# A helical minibinder against a bacterial deaminase

The surface this binder covers combines an exposed, partly hydrophobic strand with a helix rich in charged side chains and the loops around them. It belongs to diaminohydroxyphosphoribosylaminopyrimidine deaminase, a bacterial enzyme of riboflavin biosynthesis.

Target sequence: MFDGHTINDKTLIERCFENAKKAIGNTSPNPYVGSVIVKDGLIIADGFHKKSGQPHAEIEAMRSANQDLTGATLYCNLEPCCHSHKKTPPCTDAIIEAGIKKVVISNLDPNPAVAGKGIEQLKEAGIEVETGVLKDEGEKLNEVFLLISQKDVPLFI

The starting design is an 88-residue minibinder that lays two helices across this surface.

Starting sequence: NRKLREIVREGNRELMKLYDMDGRMSNNVINAVNAMAAAAGGRGVEEFALLRLKLLREVDKEFDALKARLMAKYREKYIAELIRQALQ

This is the structural model for those sequences.
């Protein structure tokens, strides 16, 4: 447990899983993703990906905070996306612009072509990144999505 | 089938309303506990953090119950329409 945190990283990643599970049965073909934002030792926002075509969990959490995020820590069960998607800015850009100082992740992006690139982009911007928290539990949550991506099978609706 | 698709669309629309309500309830918990922590002047930081997580989990239990009822309602409507069409 680090100074300034009243709840450890495992518990906060578990909260991300809990948020992600709210959308079970509704996100196909997208993975279940949840996010939590902590500032000054307190949870100040959370979010989850509700449905394909809706904002990512990190964006939902950041929008719901309705306060300054400078110096906050963002938790997410899945690596934030680092490329534009249909003219939508990358989540990594939003995280950097918000002034977030640390990001804690369970699993990398399951697409091997981009896995780790979001983390690298965040680190290049001076953001501390920790990954692999409850990695096995995160993989179980999204077994079908991870399996499909690892076998290089296109996701279809 | 147009009628079956309408049932699914209505169910999805109602689910999105439930998600919006869940977000508002979660935000209310977040804001209320953070206000209590501010009023305590830095005392009990760990206790307030744990209280907030506990209350968010209670909101989740209510959401899960409401979602289950909503999904069951629209499953029943979908099945009823399938039976109605088969009897034509």
């Amino acid at each position: 447990m680090f100074d300034g945190h009243t709840i450890n990283d495992k518990t906060l990643i578990e909260r991300c899983f809990e948020n992600a599970k709210k959308a079970i049965g509704n996100t196909s073909p997208n993975p279940y993703v949840g996010s939590v934002i902590v500032k000054d030792g307190l949870i100040i926002a959370d979010g989850f990906h509700k449905k394909s075509g809706q904002p990512h969990a990190e964006i939902e959490a950041m929008r719901s905070a309705n306060q300054d995020l400078t110096g906050a820590t963002l938790y997410c069960n899945l690596e934030p996306c680092c490329h534009s998607h249909k003219k939508t800015p990358p989540c990594t850009d939003a995280i950097i612009e918000a002034g977030i100082k640390k990001v804690v992740i369970s699993n990398l992006d399951p697409n091997p072509a981009v896995a780790g690139k979001g983390i690298e982009q965040l680190k290049e911007a001076g953001i501390e990144v920790e990954t692999g928290v409850l990695k096995d539990e995160g993989e179980k949550l999204n077994e079908v999505f991870l399996l499909i991506s690892q076998k290089d099978v296109p996701l279809f609706i | 089938n147009r009628k079956l698709r309408e049932i699914v669309r209505e169910g999805n629309r109602e689910l999105m309303k439930l998600y919006d309500m869940d977000g508002r309830m979660s935000n209310n918990v977040i804001n209320a506990v953070n206000a209590m922590a501010a009023a305590a002047g830095g005392r009990g930081v760990e206790e307030f953090a744990l209280l907030r997580l506990k209350l968010l989990r209670e909101v989740d239990k209510e959401f899960d119950a409401l979602k289950a009822r909503l999904m069951a309602k629209y499953r029943e409507k979908y099945i009823a329409e399938l039976i109605r069409q088969a009897l034509q």

The structures and binding outcomes here are all predictions, with no affinity measurements behind them. Each candidate is made from the best design so far and compared with it. Substitutions always refer to the binder.

## The rim and the central contacts

We begin with N12S/E46D/L56Y. All three original residues only graze the target: Asn12 at Asn26 and Lys51, Glu46 at Thr6, and Leu56 at Arg15 and Asp46. The combination is computed to be unfavorable and yields no reliable pose. Tyrosine may be too bulky at position 56, but the three effects cannot be separated.

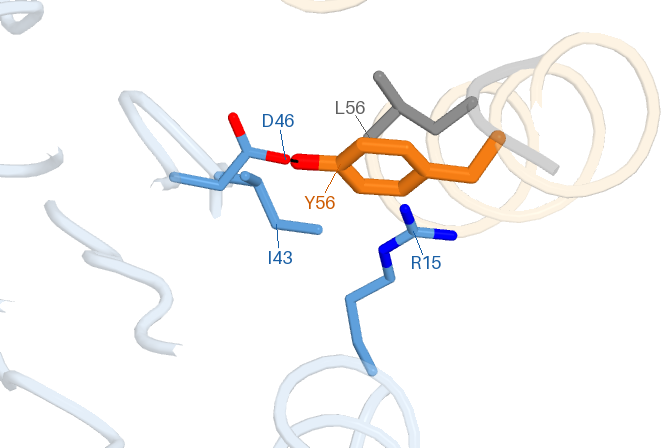
L56Y beside target Arg15, Ile43 and Asp46, with the old side chain in gray, the new one in orange and target residues in blue. The close-ups each come from a single predicted structure, whose polar contacts are dashed; the text goes by what most predictions agree on, which may be fewer bonds.

In M16E, the first-helix methionine being replaced just brushes target Lys51. The candidate is inferior by the score, and its placement is uncertain. A glutamate near a lysine looks attractive, but exposed ion pairs often gain little in water, and methionine may offer more useful nonpolar surface.

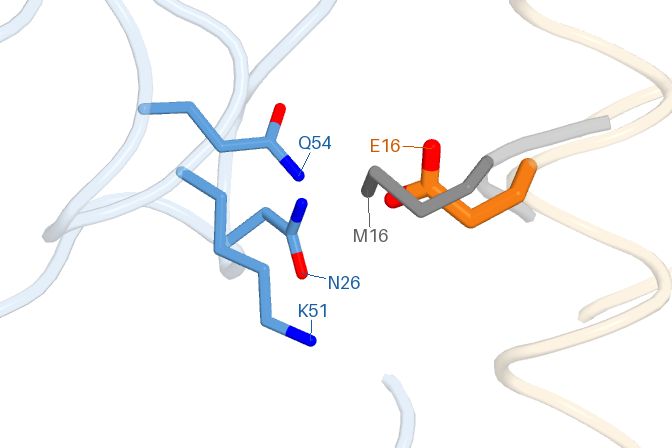
M16E near target Asn26, Lys51 and Gln54.

Y19F/R52H/R57M alters three interface residues. Binder Tyr19 hydrogen-bonds to the backbone of target Lys22 and lies against target Phe48 and Lys50. Arg52 rests on target Ile43 and hydrogen-bonds to its backbone, while Arg57 forms a salt bridge with target Glu18. This is expected to be a much weaker binder, with no dependable pose. Giving up several polar interactions together is a plausible cause, though no single substitution can be blamed.

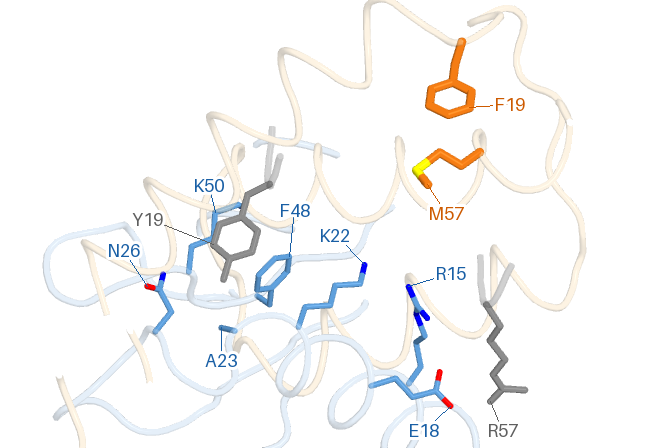
Y19F and R57M, laid onto the earlier design's pose, with target residues including Glu18, Lys22, Phe48 and Lys50.

## Along the second helix

A49L enlarges an alanine that sits against target Ile7. By the score, it is about level with the best design so far. The leucine touches target Ile43 instead, and binder Arg57 adds packing against target Glu18. Trading one hydrophobic neighbor for another apparently gains nothing, so Ala49 stays.

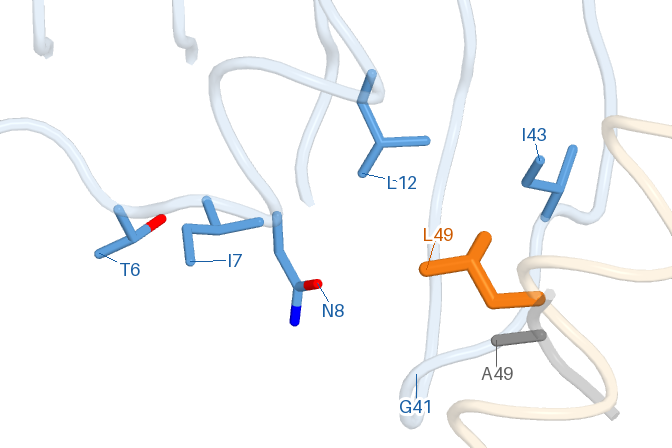
A49L among target residues including Ile7, Leu12 and Ile43.

Binder Leu53 nestles among target Ile7, Arg15 and Ile43, and the next candidate is L53P. It is computed to be strongly unfavorable, and the model cannot place it with confidence. Proline lacks the amide hydrogen that a helix needs and has little reach, so it probably disturbs both the helix and the packing.

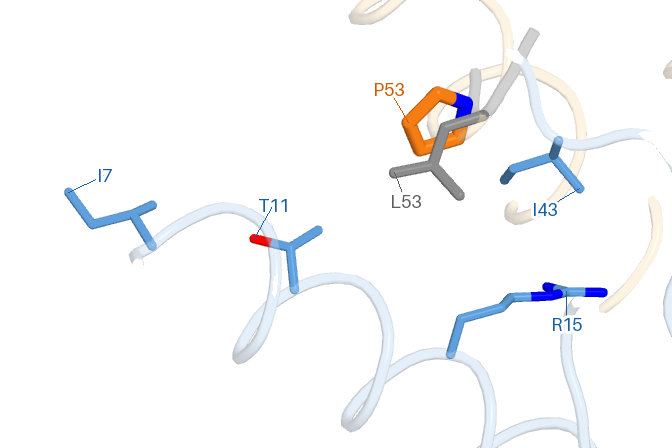
L53P facing target Ile7, Thr11, Arg15 and Ile43.

R57H changes only the arginine that pairs with target Glu18. A weaker binder is expected, and no trustworthy pose emerges. Histidine is shorter and mostly uncharged at neutral pH, so it is unlikely to sustain the salt bridge. The methionine tried here earlier could not form one either.

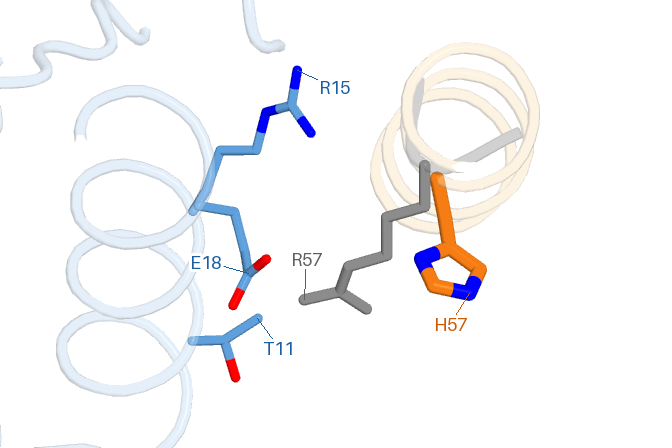
R57H with target Thr11, Arg15 and Glu18.

Farther along, F63R replaces a ring that lies against target Lys22. The substitution is computed to be unfavorable, leaving the binding mode unresolved. An aromatic face suits lysine's hydrocarbon chain and its charge, whereas arginine would likely be repelled.

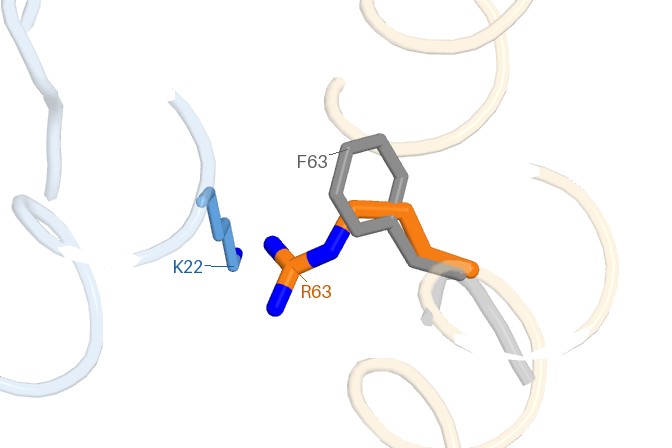
F63R, laid onto the earlier design's pose, beside target Lys22.

One turn later, binder Lys67 hydrogen-bonds to the backbone of target Lys22 and Ile24, where the target's helix ends. K67V proves far inferior by the score, without a credible pose. The end of a helix exposes carbonyl oxygens that welcome a positive hydrogen-bond donor, and valine's short nonpolar side chain presumably leaves them unpartnered.

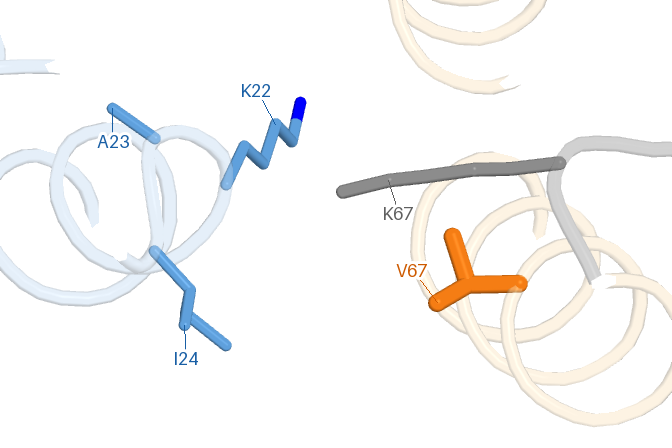
K67V near target Lys22, Ala23 and Ile24.

## The face of the first helix

G11F/Y19F/K54E changes two residues with no steady target contact, Gly11 and Lys54, along with Tyr19, which hydrogen-bonds to the backbone of target Lys22 and touches target Phe48 and Lys50. The candidate is expected to be a stronger binder and becomes the best design so far.

Phe11 now reaches Leu155 and Phe156 in the target's C-terminal tail, and binder Val8 and Met71 also engage that tail. Phe19 gives up the hydrogen bond but packs against target Lys22, Ala23, Phe48 and Lys50. Glu54 has no steady partner, and binder Lys67 loses its bond to target Ile24. The new hydrophobic patch is an appealing explanation, but none of the three substitutions is tested alone. Y19F has now appeared on both sides of the comparison, so the tyrosine's hydroxyl at least seems dispensable in this setting.

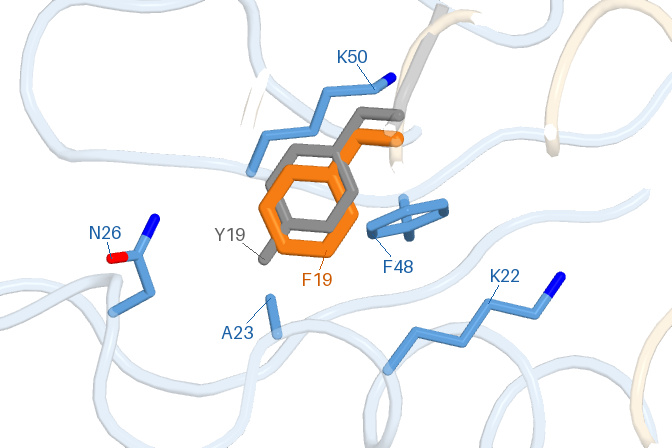
Y19F among target Lys22, Ala23, Asn26, Phe48 and Lys50.

F11M/F19S/R75F replaces both of those rings, Phe11 on the target's tail and Phe19 between target Lys22 and Phe48. It also changes Arg75, which skims target Phe156 and Ile157. The result is computed to be highly unfavorable, with no reliable pose. Serine cannot fill a ring's space and methionine is more flexible, so lost packing is a likely cause, although R75F may contribute.

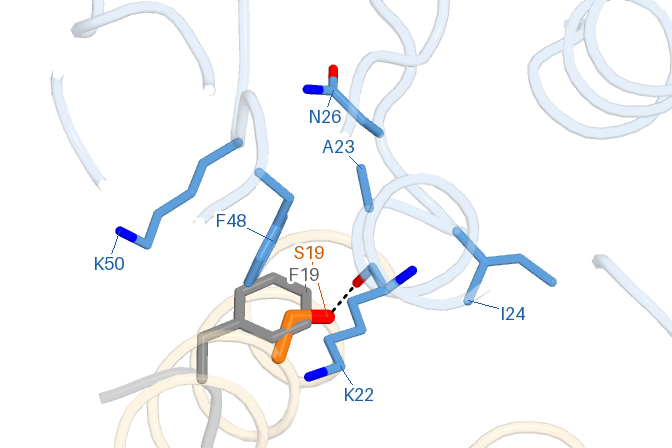
F19S with target residues including Lys22, Ala23, Phe48 and Lys50.

D22V acts on a binder aspartate that touches target Lys22 and forms a salt bridge with it. The candidate is superior by the score and is carried forward. Val22 keeps the contact with the lysine and adds target Phe48, while binder Met16 settles against target Lys51. Nonpolar packing seems worth more here than the ion pair, perhaps because binder Asp60 already offers that lysine a negative charge.

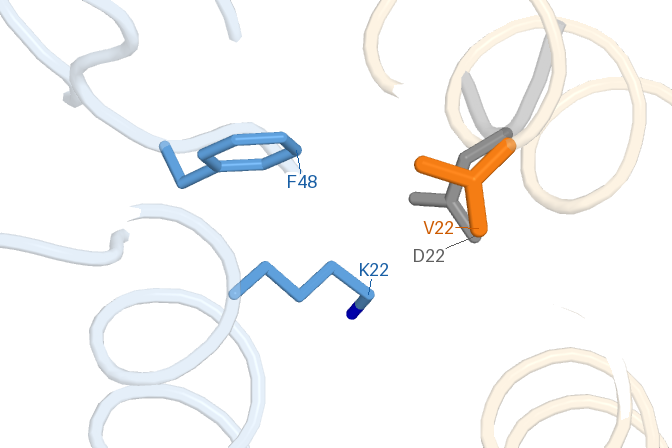
D22V beside target Lys22 and Phe48.

## Around the target's exposed strand

V33I adds a methyl group to a residue with no steady target contact. It is expected to give a weaker binder. Ile33 is no more engaged than the valine. Binder Arg75 gains contact with target Phe156, but Met16 loses target Lys51 and Asn34 loses target Leu42. The effect is presumably indirect, perhaps through packing within the binder.

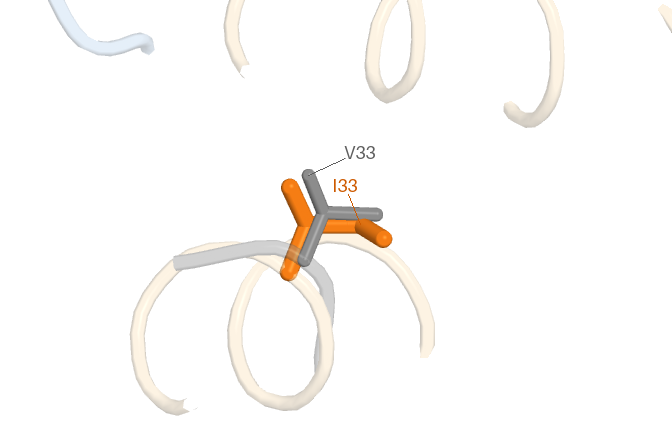
V33I, with no target residue close enough to be drawn.

Binder Glu47 likewise has no lasting partner on the target. Its replacement, E47M, is far inferior by the score and cannot be placed reliably. The contacts do not explain this result.

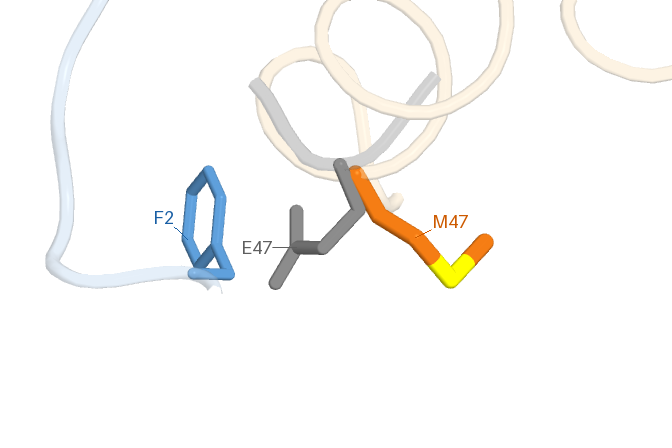
E47M, laid onto the earlier design's pose, near target Phe2.

R52Q shortens an arginine that, in the best design so far, rests on target Leu42 and Ile43 without its original hydrogen bond. The substitution is computed to be strongly favorable and is kept. Gln52 packs on Ile43 and hydrogen-bonds to its backbone, while binder Ile30 gains target Asp46 and binder Val45 gains target Leu42. A compact neutral amide probably satisfies the strand's backbone while letting its neighbors sit closer.

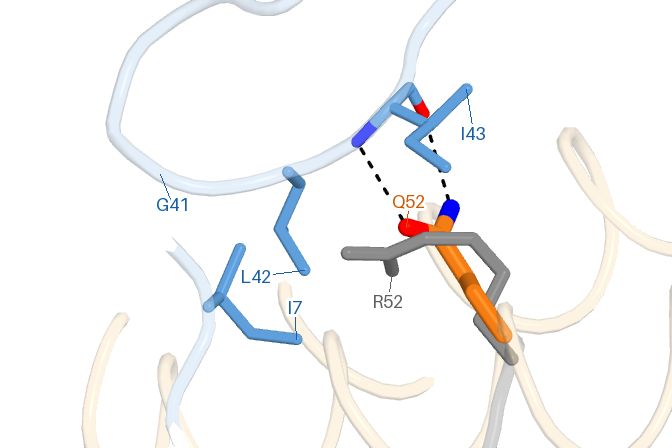
R52Q with target Ile7, Gly41, Leu42 and Ile43.

V22D/A49F/Q52F restores the aspartate in place of Val22, which touches target Lys22 and Phe48. It also puts rings at Ala49, against target Ile7, and at Gln52, bonded to the backbone of target Ile43. The expectation is a much weaker binder, and the pose is unresolved. The candidate undoes an earlier gain, removes a hydrogen-bonding group and may crowd the strand, in proportions we cannot tell.

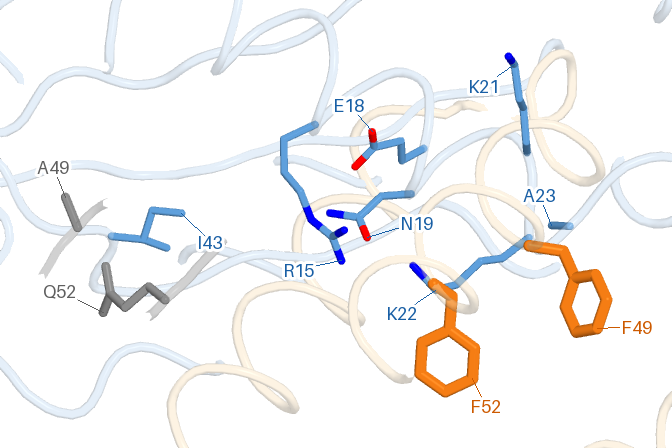
A49F and Q52F, laid onto the earlier design's pose, with target residues including Arg15, Glu18, Lys22 and Ile43.

The binder's own Phe48 makes only glancing contact with target Leu42. F48L is computed to be roughly neutral and is not adopted. Leucine is just as peripheral. Elsewhere, binder Leu53 loses target Ile43, Leu56 loses target Arg15, and Arg57 approaches that arginine's like charge, with little net effect. The ring seems unnecessary at this position.

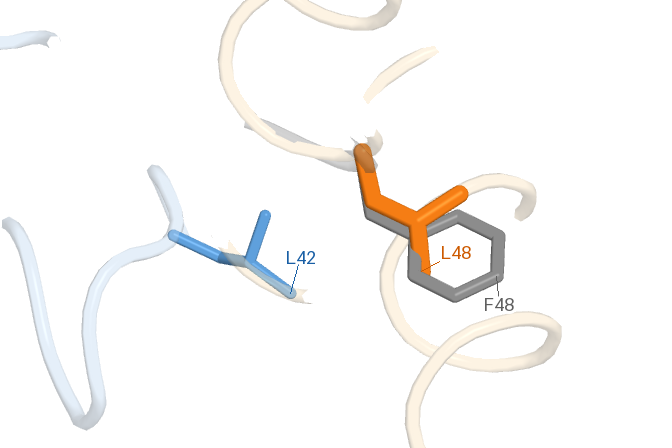
Binder substitution F48L beside target Leu42.

Q52Y exchanges the glutamine that packs on target Ile43 and bonds to its backbone. By the score, this candidate is far inferior. Tyr52 retains both interactions and adds target Leu42. Binder Ser26 also gains a hydrogen bond to target Asp46, and Leu53 gains target Thr11. However, Leu53 loses Ile43, and the salt bridge from binder Arg57 to target Glu18 breaks. The ring probably displaces the second helix, so a residue can look well placed while costing its neighbors their contacts.

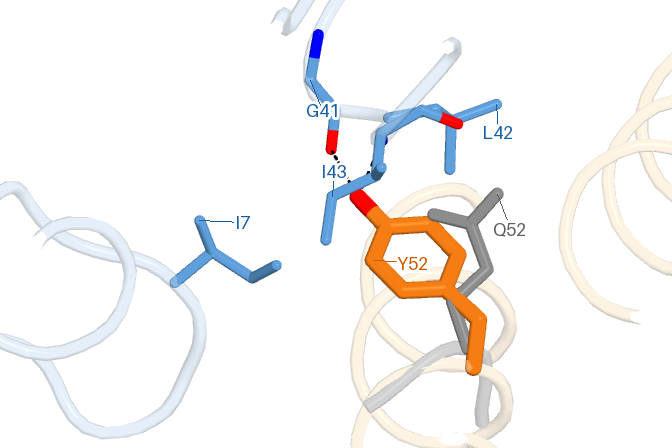
Q52Y with target Ile7, Gly41, Leu42 and Ile43.

## The interface as a whole

The best design overall is the R52Q candidate, carrying G11F/Y19F/D22V/R52Q/K54E relative to the start. It is expected to be a much stronger binder than the starting design, and its interface is predicted with confidence.

Final sequence: NRKLREIVREFNRELMKLFDMVGRMSNNVINAVNAMAAAAGGRGVEEFALLQLELLREVDKEFDALKARLMAKYREKYIAELIRQALQ

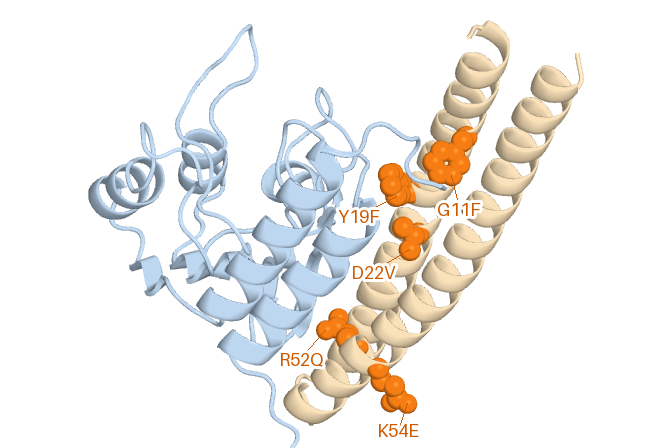
The final complex, with the target in pale blue, the binder in pale orange and side chains that differ from the start as orange spheres.

The predictions favor nonpolar coverage around target Lys22 and Phe48, supplied by rings at binder positions 19 and 63 and valine at 22. They also favor a design that covers the target's tail from Pro154 to Ile157, using binder Phe11 with Val8, Met71, Tyr74 and Tyr78, although Phe11's own share is not isolated. Near target Ile7 and Ile43, position 53 suits a helix-compatible hydrophobe such as leucine, and 49 accepts alanine or leucine.

The preferred polar contacts are specific: glutamine at binder position 52 for the backbone of target Ile43, arginine at 57 for target Glu18, and lysine at 67 for the backbone of target Lys22. Binder Asn34 and Asp60 also hold polar contacts but are never varied.

The same predictions argue against aromatic bulk at binder position 52, proline at 53, arginine at 63, acidic residues at 16 and 22, and losing the long positive side chains at 57 and 67. They also favor keeping Val33 and Glu47, even though neither has a steady target contact at the point where it is changed.